# Mutating a minibinder against a YraN family protein

The target is a YraN family protein from Sessilibacter corallicola.

Target sequence: MIDGKSAEAYALDYLCTQKLVFVEKNYRCRGGEIDLIMLDDSDLVFIEVKFRSYSGYGTAAEMVSVAKQRKIIHATQVFLANHTKYANFNCRFDVFAIEGKQKETMNVSWIKNAFLS

Starting binder sequence: GRELVELVKRDPVEAIERIKRMSSDEALEAIREIVDNLDSPERIVLLVYNLIYFARNYALAREAARYLFERGLISEEEYRLLIRLADEEERQ

Co-folded model of the target and the binder:
Amino acid sequence: MIDGKSAEAYALDYLCTQKLVFVEKNYRCRGGEIDLIMLDDSDLVFIEVKFRSYSGYGTAAEMVSVAKQRKIIHATQVFLANHTKYANFNCRFDVFAIEGKQKETMNVSWIKNAFLS
Amino acid sequence: GRELVELVKRDPVEAIERIKRMSSDEALEAIREIVDNLDSPERIVLLVYNLIYFARNYALAREAARYLFERGLISEEEYRLLIRLADEEERQ
Repeated sequence: MIDGKSAEAYALDYLCTQKLVFVEKNYRCRGGEIDLIMLDDSDLVFIEVKFRSYSGYGTAAEMVSVAKQRKIIHATQVFLANHTKYANFNCRFDVFAIEGKQKETMNVSWIKNAFLS
Repeated sequence: GRELVELVKRDPVEAIERIKRMSSDEALEAIREIVDNLDSPERIVLLVYNLIYFARNYALAREAARYLFERGLISEEEYRLLIRLADEEERQ
């Protein structure tokens, strides 16, 4: 399933079963994109989904470069400008990391507040 | 109507809020229309999760899951999972 399947679809299903509420996926604007947007109570959660290779064991924070963080933050600002109902929500940035190619052997790391805006 | 189907794509949280304001009969008709007209089973499954955890309308979530399964849009395993999640959340 994960070996060539969308890690995004797996992350969405997992996060929904953890009671996060789906808001949007694959949000794109000029200068940035966000893999997943979900609600965790009154928190609006912007989630980067990463797939780590078996041979490259790094932290999830190392998997999201400063340049990528800036693009996510920019896209977040655009999203909020277009969805003013969330103006008073707390925002956080999570990383959802999947390590491994097979469903039965993969490791999942959901890193809350992985970086700051 | 067709407007609600497009709203599910554009603003799924607002779509749920509108469904919450419907009568049971209206909501069921709306769900069947969404399933029949939204060419994205993935987005419909996400709607079912939102019915469970956001709207807390467990009866509607179960009916949506059953209709999806009847239409061959989700597997039996996915159907049983959605039913179990609705049942578990309702008991809380």

Every verdict on binding here is a prediction drawn from a modelled interface, so structures and outcomes alike are computed, not measured.

## Helix 4 and the N-terminal region

What does Y49→Q do in the binder's helix 4?

It is expected to reduce affinity relative to the reference, meaning the best design so far, here the starting one. Y49 hydrogen-bonds to target D13 and rests against target C16, whereas the mutant cannot be placed with confidence. Glutamine can also form hydrogen bonds, so the ring's reach and packing surface may be what is missing.

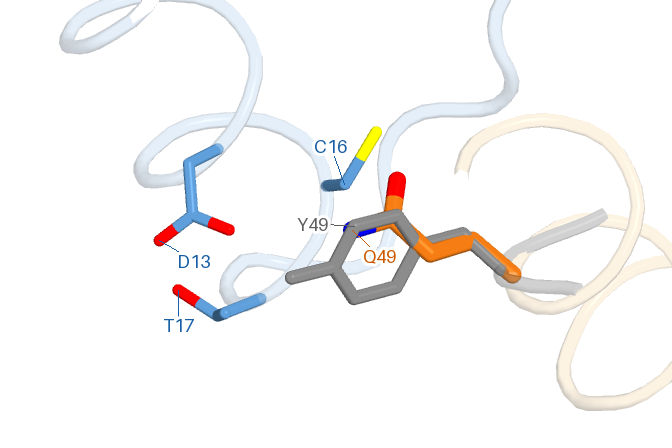
Y49→Q overlaid on the reference pose, with the old side chain gray, the new one orange, and target D13, C16 and T17 blue. The close-ups each come from a single predicted structure, whose polar contacts are dashed; the text goes by what most predictions agree on, which may be fewer bonds.

How does G1→S, at the start of the binder chain, fare?

It is predicted to be harmless but brings no gain, so the reference keeps G1. Neither glycine nor serine makes lasting contact with the target from this loop.

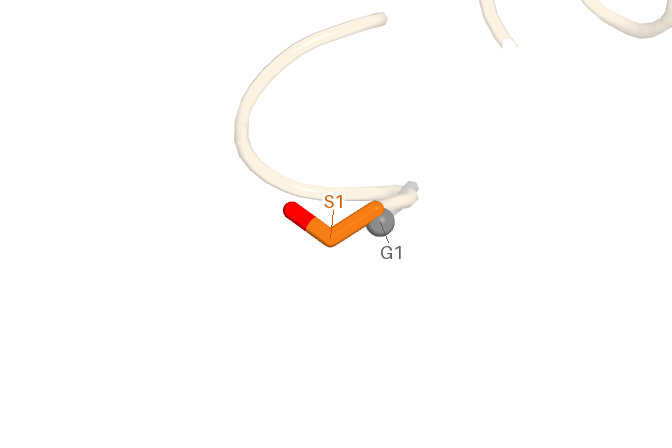
G1→S, with no target residue near enough to draw.

What about E14→D/E42→L, in binder helices 2 and 4?

This mutant underperforms in silico. In the reference, E14 only grazes target K85, while E42 forms a salt bridge with target K25. Leucine cannot supply that charge, a plausible cause, but the mutant's position is uncertain and the two effects cannot be separated.

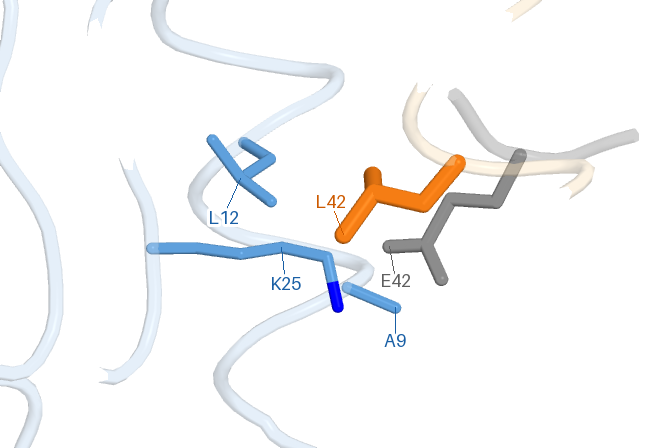
E42→L overlaid on the reference pose, with target A9, L12 and K25.

What comes of F54→I in binder helix 4?

By the model, the mutant is less likely to bind. F54 lies against target V21, and no reliable arrangement emerges with isoleucine. Both side chains are hydrophobic, which suggests that the broad ring suits this spot better than a shorter, branched group.

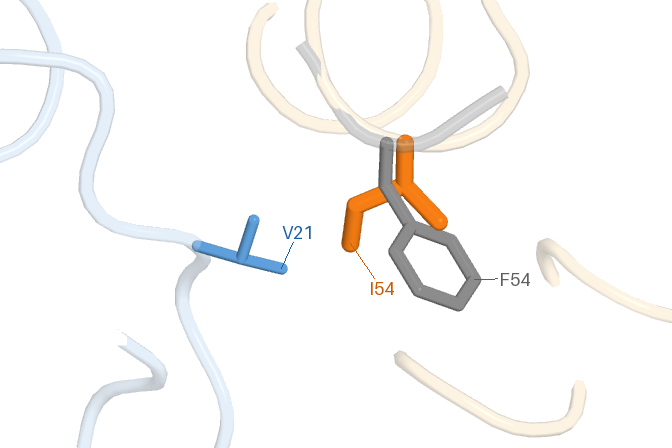
F54→I overlaid on the reference pose, with target V21.

## The loops and helices 2 and 4

How does the binder respond to D11→E/Q92→L, both in loops?

The pair is predicted to be damaging. D11 makes a salt bridge with target K85, and Q92 a hydrogen bond with target K19. Glutamate keeps the charge but lengthens the side chain, and leucine removes a polar amide. Either could matter, and the modelled complex is too uncertain to say which.

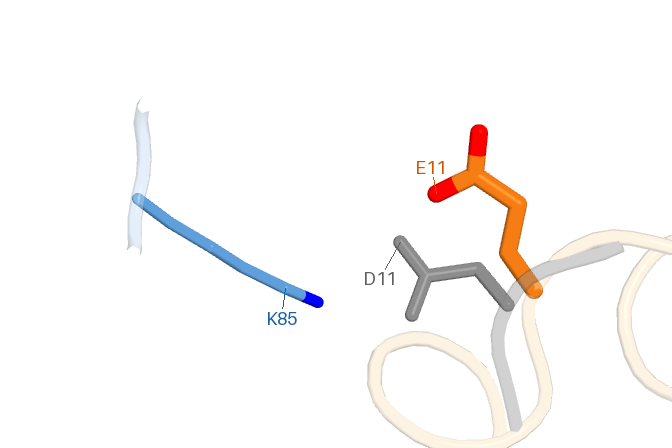
D11→E overlaid on the reference pose, with target K85.

What happens with L46→W/Y53→V in binder helix 4?

Affinity is expected to fall. L46 nestles against target L12 and F22, and Y53 lies along target K19, but the mutant has no dependable contacts to compare. Tryptophan may crowd the hydrophobic patch, or valine, short and poorly suited to helices, may fail to reach K19.

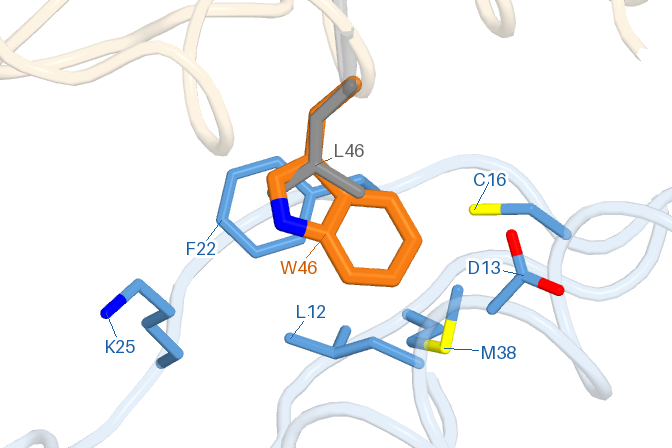
L46→W overlaid on the reference pose, with target L12, D13, C16, F22, K25 and M38.

And the single binder loop mutation D11→W?

It is predicted to be harmful. The model no longer settles on a binding mode, and tryptophan cannot reproduce the salt bridge from D11 to target K85. Lost charge, added bulk or both could be responsible.

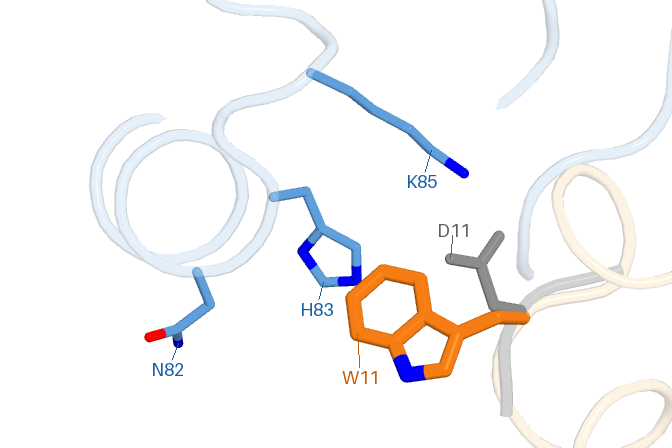
D11→W overlaid on the reference pose, with target N82, H83 and K85.

What is the effect of E42→A/F54→K in binder helix 4?

The combination underperforms in silico, and its placement is unresolved. Alanine removes the charge that pairs with target K25, while lysine puts a charge where a ring covered target V21. Both look unfavorable chemically, though their shares of the loss are unknown.

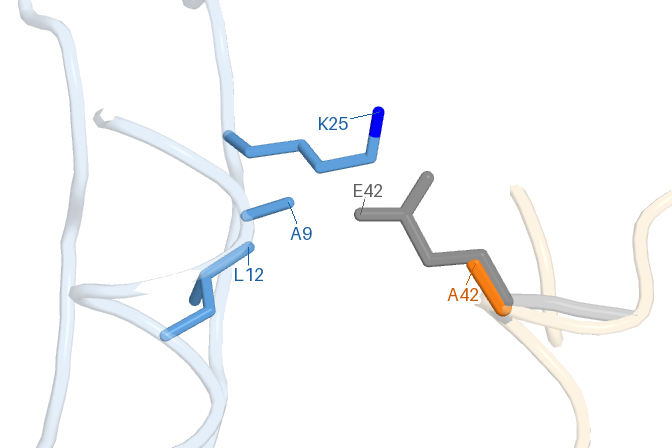
E42→A overlaid on the reference pose, with target A9, L12 and K25.

Where does V13→E/L46→I, in helices 2 and 4, leave the binder?

It is less likely to bind, according to the model. V13 touches target V23 and L46 meets target L12 and F22, while their replacements cannot be located reliably. Burying glutamate against valine could be costly, and isoleucine's branching may fit the patch less well, but neither mutation is tested alone.

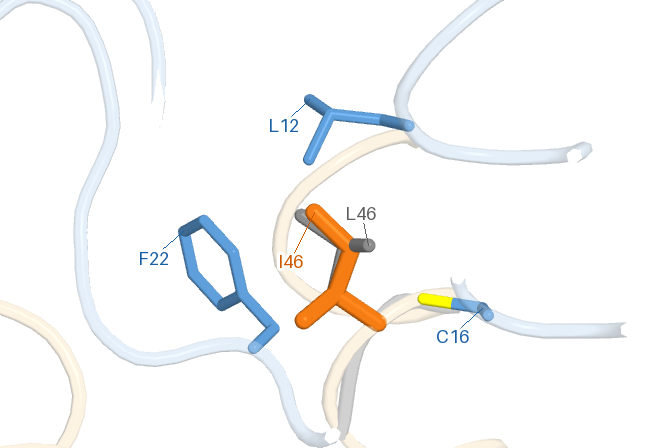
L46→I overlaid on the reference pose, with target L12, C16 and F22.

## Along helix 4

What does the binder mutation E42→V do by itself?

It is expected to reduce affinity, so the starting design remains the reference. Valine cannot form the salt bridge to target K25, and no convincing complex results. The leucine and alanine mutants also lack this charge, which fits the inference that the acid matters.

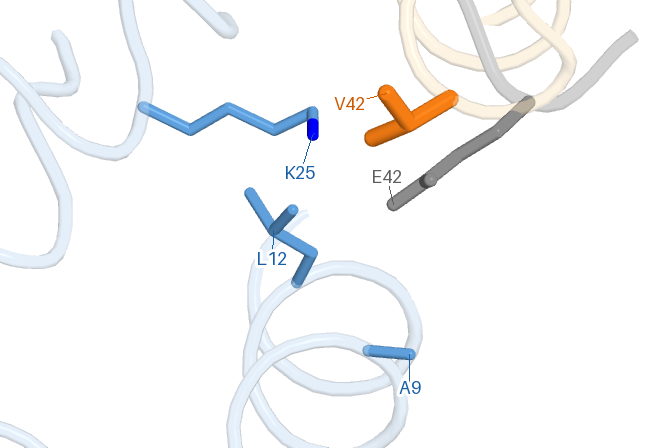
E42→V overlaid on the reference pose, with target A9, L12 and K25.

How does R43→H/F54→Y, in the same binder helix, compare?

It outperforms the reference in silico, and both mutations are carried forward. The salt bridge from R43 to target E24 disappears, with H43 merely brushing target F22 and K25. Y54 covers target V21 as F54 did, retaining the ring that isoleucine and lysine lack. These contacts do not explain the gain, and neither mutation can take the credit alone.

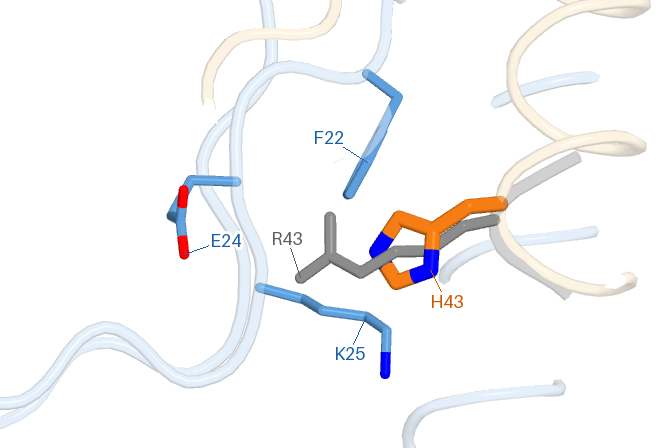
R43→H with target F22, E24 and K25.

What follows when L46→M/Y49→W is added to this binder helix?

The prediction is that it is severely damaging. In the reference, L46 sits against target L12 and F22, while Y49 hydrogen-bonds to target D13 and leans on C16 and T17. The mutant finds no trustworthy fit. Methionine is more flexible than leucine, and tryptophan is larger than tyrosine and lacks its hydroxyl, so either might disturb this closely packed stretch.

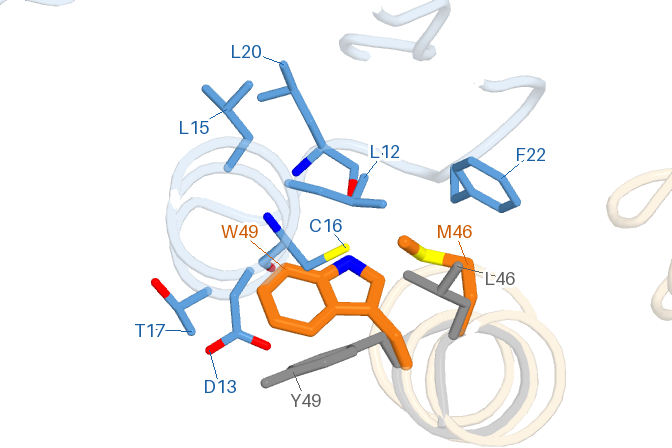
L46→M/Y49→W overlaid on the reference pose, with target L12, D13, L15, C16, T17, L20 and F22.

What does the model make of Y53→K in the binder?

It finds binding far less likely. The ring of Y53 lies along target K19, and with lysine there the binder's position becomes doubtful. Repulsion between neighbouring positive charges is a reasonable explanation.

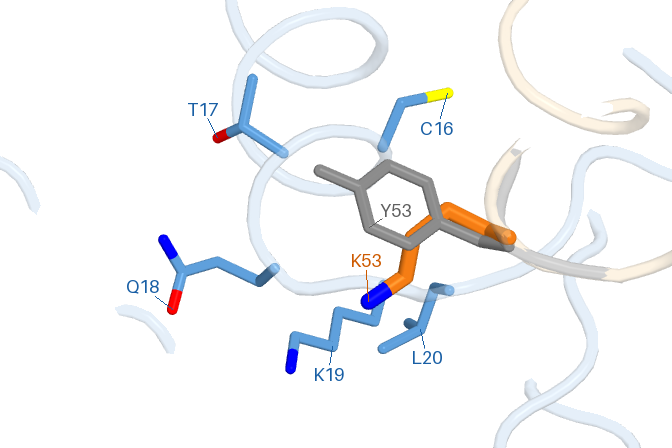
Y53→K overlaid on the reference pose, with target C16, T17, Q18, K19 and L20.

## Helices 4 and 6

How does E42→Q/L85→M, spanning binder helices 4 and 6, turn out?

It is expected to reduce affinity sharply, and the new contacts cannot be assigned. In the reference, E42 pairs with target K25 and L85 only skims target T17. Glutamine has roughly glutamate's shape without its charge, which again points to the salt bridge, although L85→M may contribute.

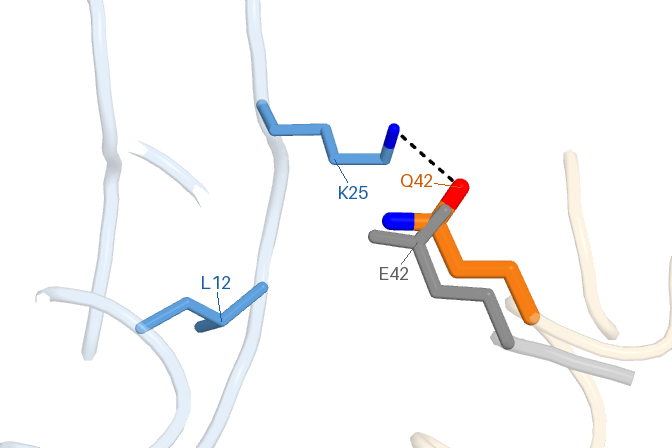
E42→Q with target L12 and K25.

What changes with E89→M in binder helix 6?

The mutation is predicted to be tolerated, about level with the reference, and is not kept. E89 both rests against target K19 and forms a salt bridge with it, while M89 retains only the packing. This charge pair therefore seems dispensable, at least when a long side chain remains.

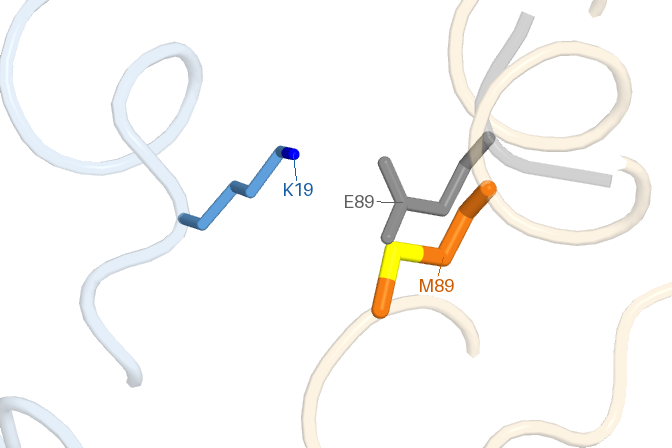
E89→M with target K19.

What about Y53→Q in binder helix 4?

It is predicted to be advantageous and becomes part of the reference. Like tyrosine, Q53 lies against target K19, and it adds a hydrogen bond to the backbone of target C16. Binder Y49 loses its packing against target T17, but the new bond may outweigh that. The position evidently needs no ring, and a neutral amide avoids the charge that lysine would bring beside K19.

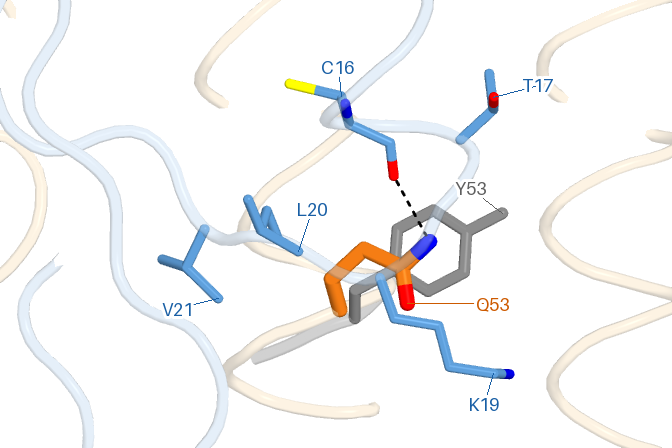
Y53→Q with target C16, T17, K19, L20 and V21.

What results from E78→K in binder helix 6?

It is expected to enhance affinity greatly, and the mutant becomes the reference. E78 has no persistent target contact, whereas K78 forms a salt bridge with target D13. Binder Y49 also picks up its hydrogen bond to D13 and its packing against target T17 again. Reversing the charge probably turns repulsion near D13 into attraction, and may steady the neighbouring contacts.

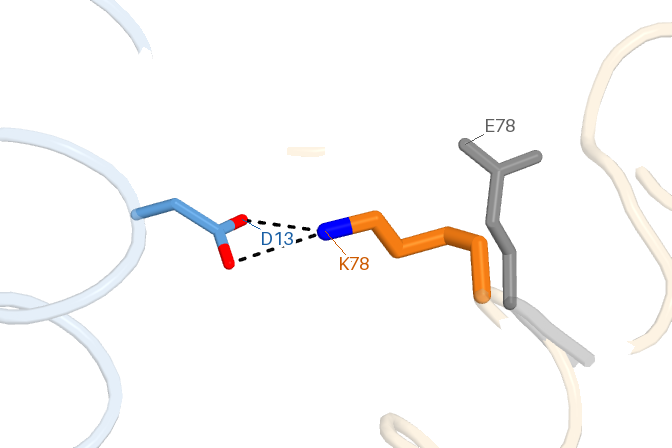
E78→K with target D13.

## Helix 2

How does the binder fare with P12→W in helix 2?

It underperforms by a wide margin in silico, so P12 stays. Proline fits against target F22 and V23, but tryptophan keeps only F22, and binder N50 loses its own packing against F22. The large ring may hold this part of the binder away from the target strand.

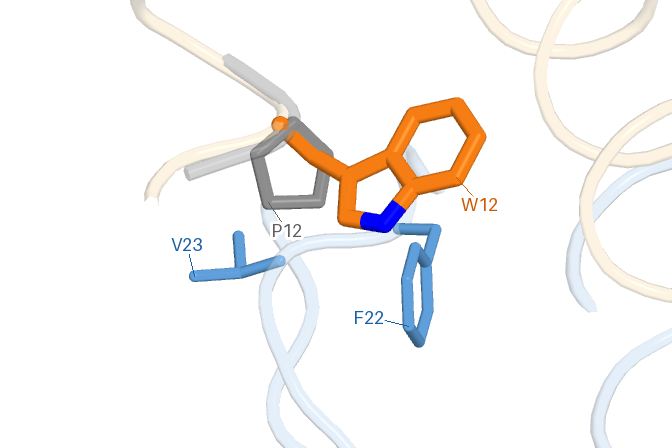
P12→W with target F22 and V23.

## The whole interface

The best design carries R43→H/Y53→Q/F54→Y/E78→K. It far outperforms the starting binder in silico, and its interface is modelled with confidence.

Final binder sequence: GRELVELVKRDPVEAIERIKRMSSDEALEAIREIVDNLDSPEHIVLLVYNLIQYARNYALAREAARYLFERGLISEEKYRLLIRLADEEERQ

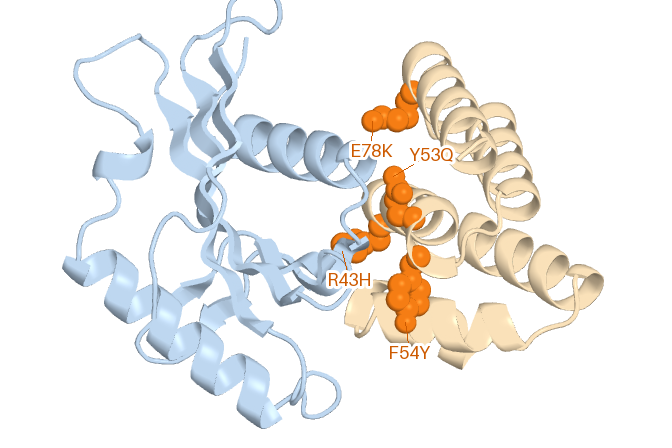
The final complex, with the target pale blue, the binder pale orange and the side chains that differ from the start as orange spheres.

What does this target want from a binder?

The predictions favor closely fitted packing with complementary charges around it. Binder helix 4 carries much of the interface, with leucine at 46 against target L12 and F22, tyrosine at 49 against target D13, C16 and T17, and an aromatic ring at 54 over target V21. Neutral amides reach the target backbone, Q53 at C16 and the untested N50 at F22. In helix 2, compact P12 and V13 cover target V23, with P12 also meeting F22.

Among the charges, the model prefers lysine at binder position 78 facing target D13, glutamate at 42 facing target K25, and aspartate at 11 facing target K85. The salt bridges from binder R43 and E89 appear less important. The predictions argue against bulky rings at binder positions 11 and 12, an uncharged residue at 42, loss of the ring at 49 or 54, and a positive charge at 53 beside target K19.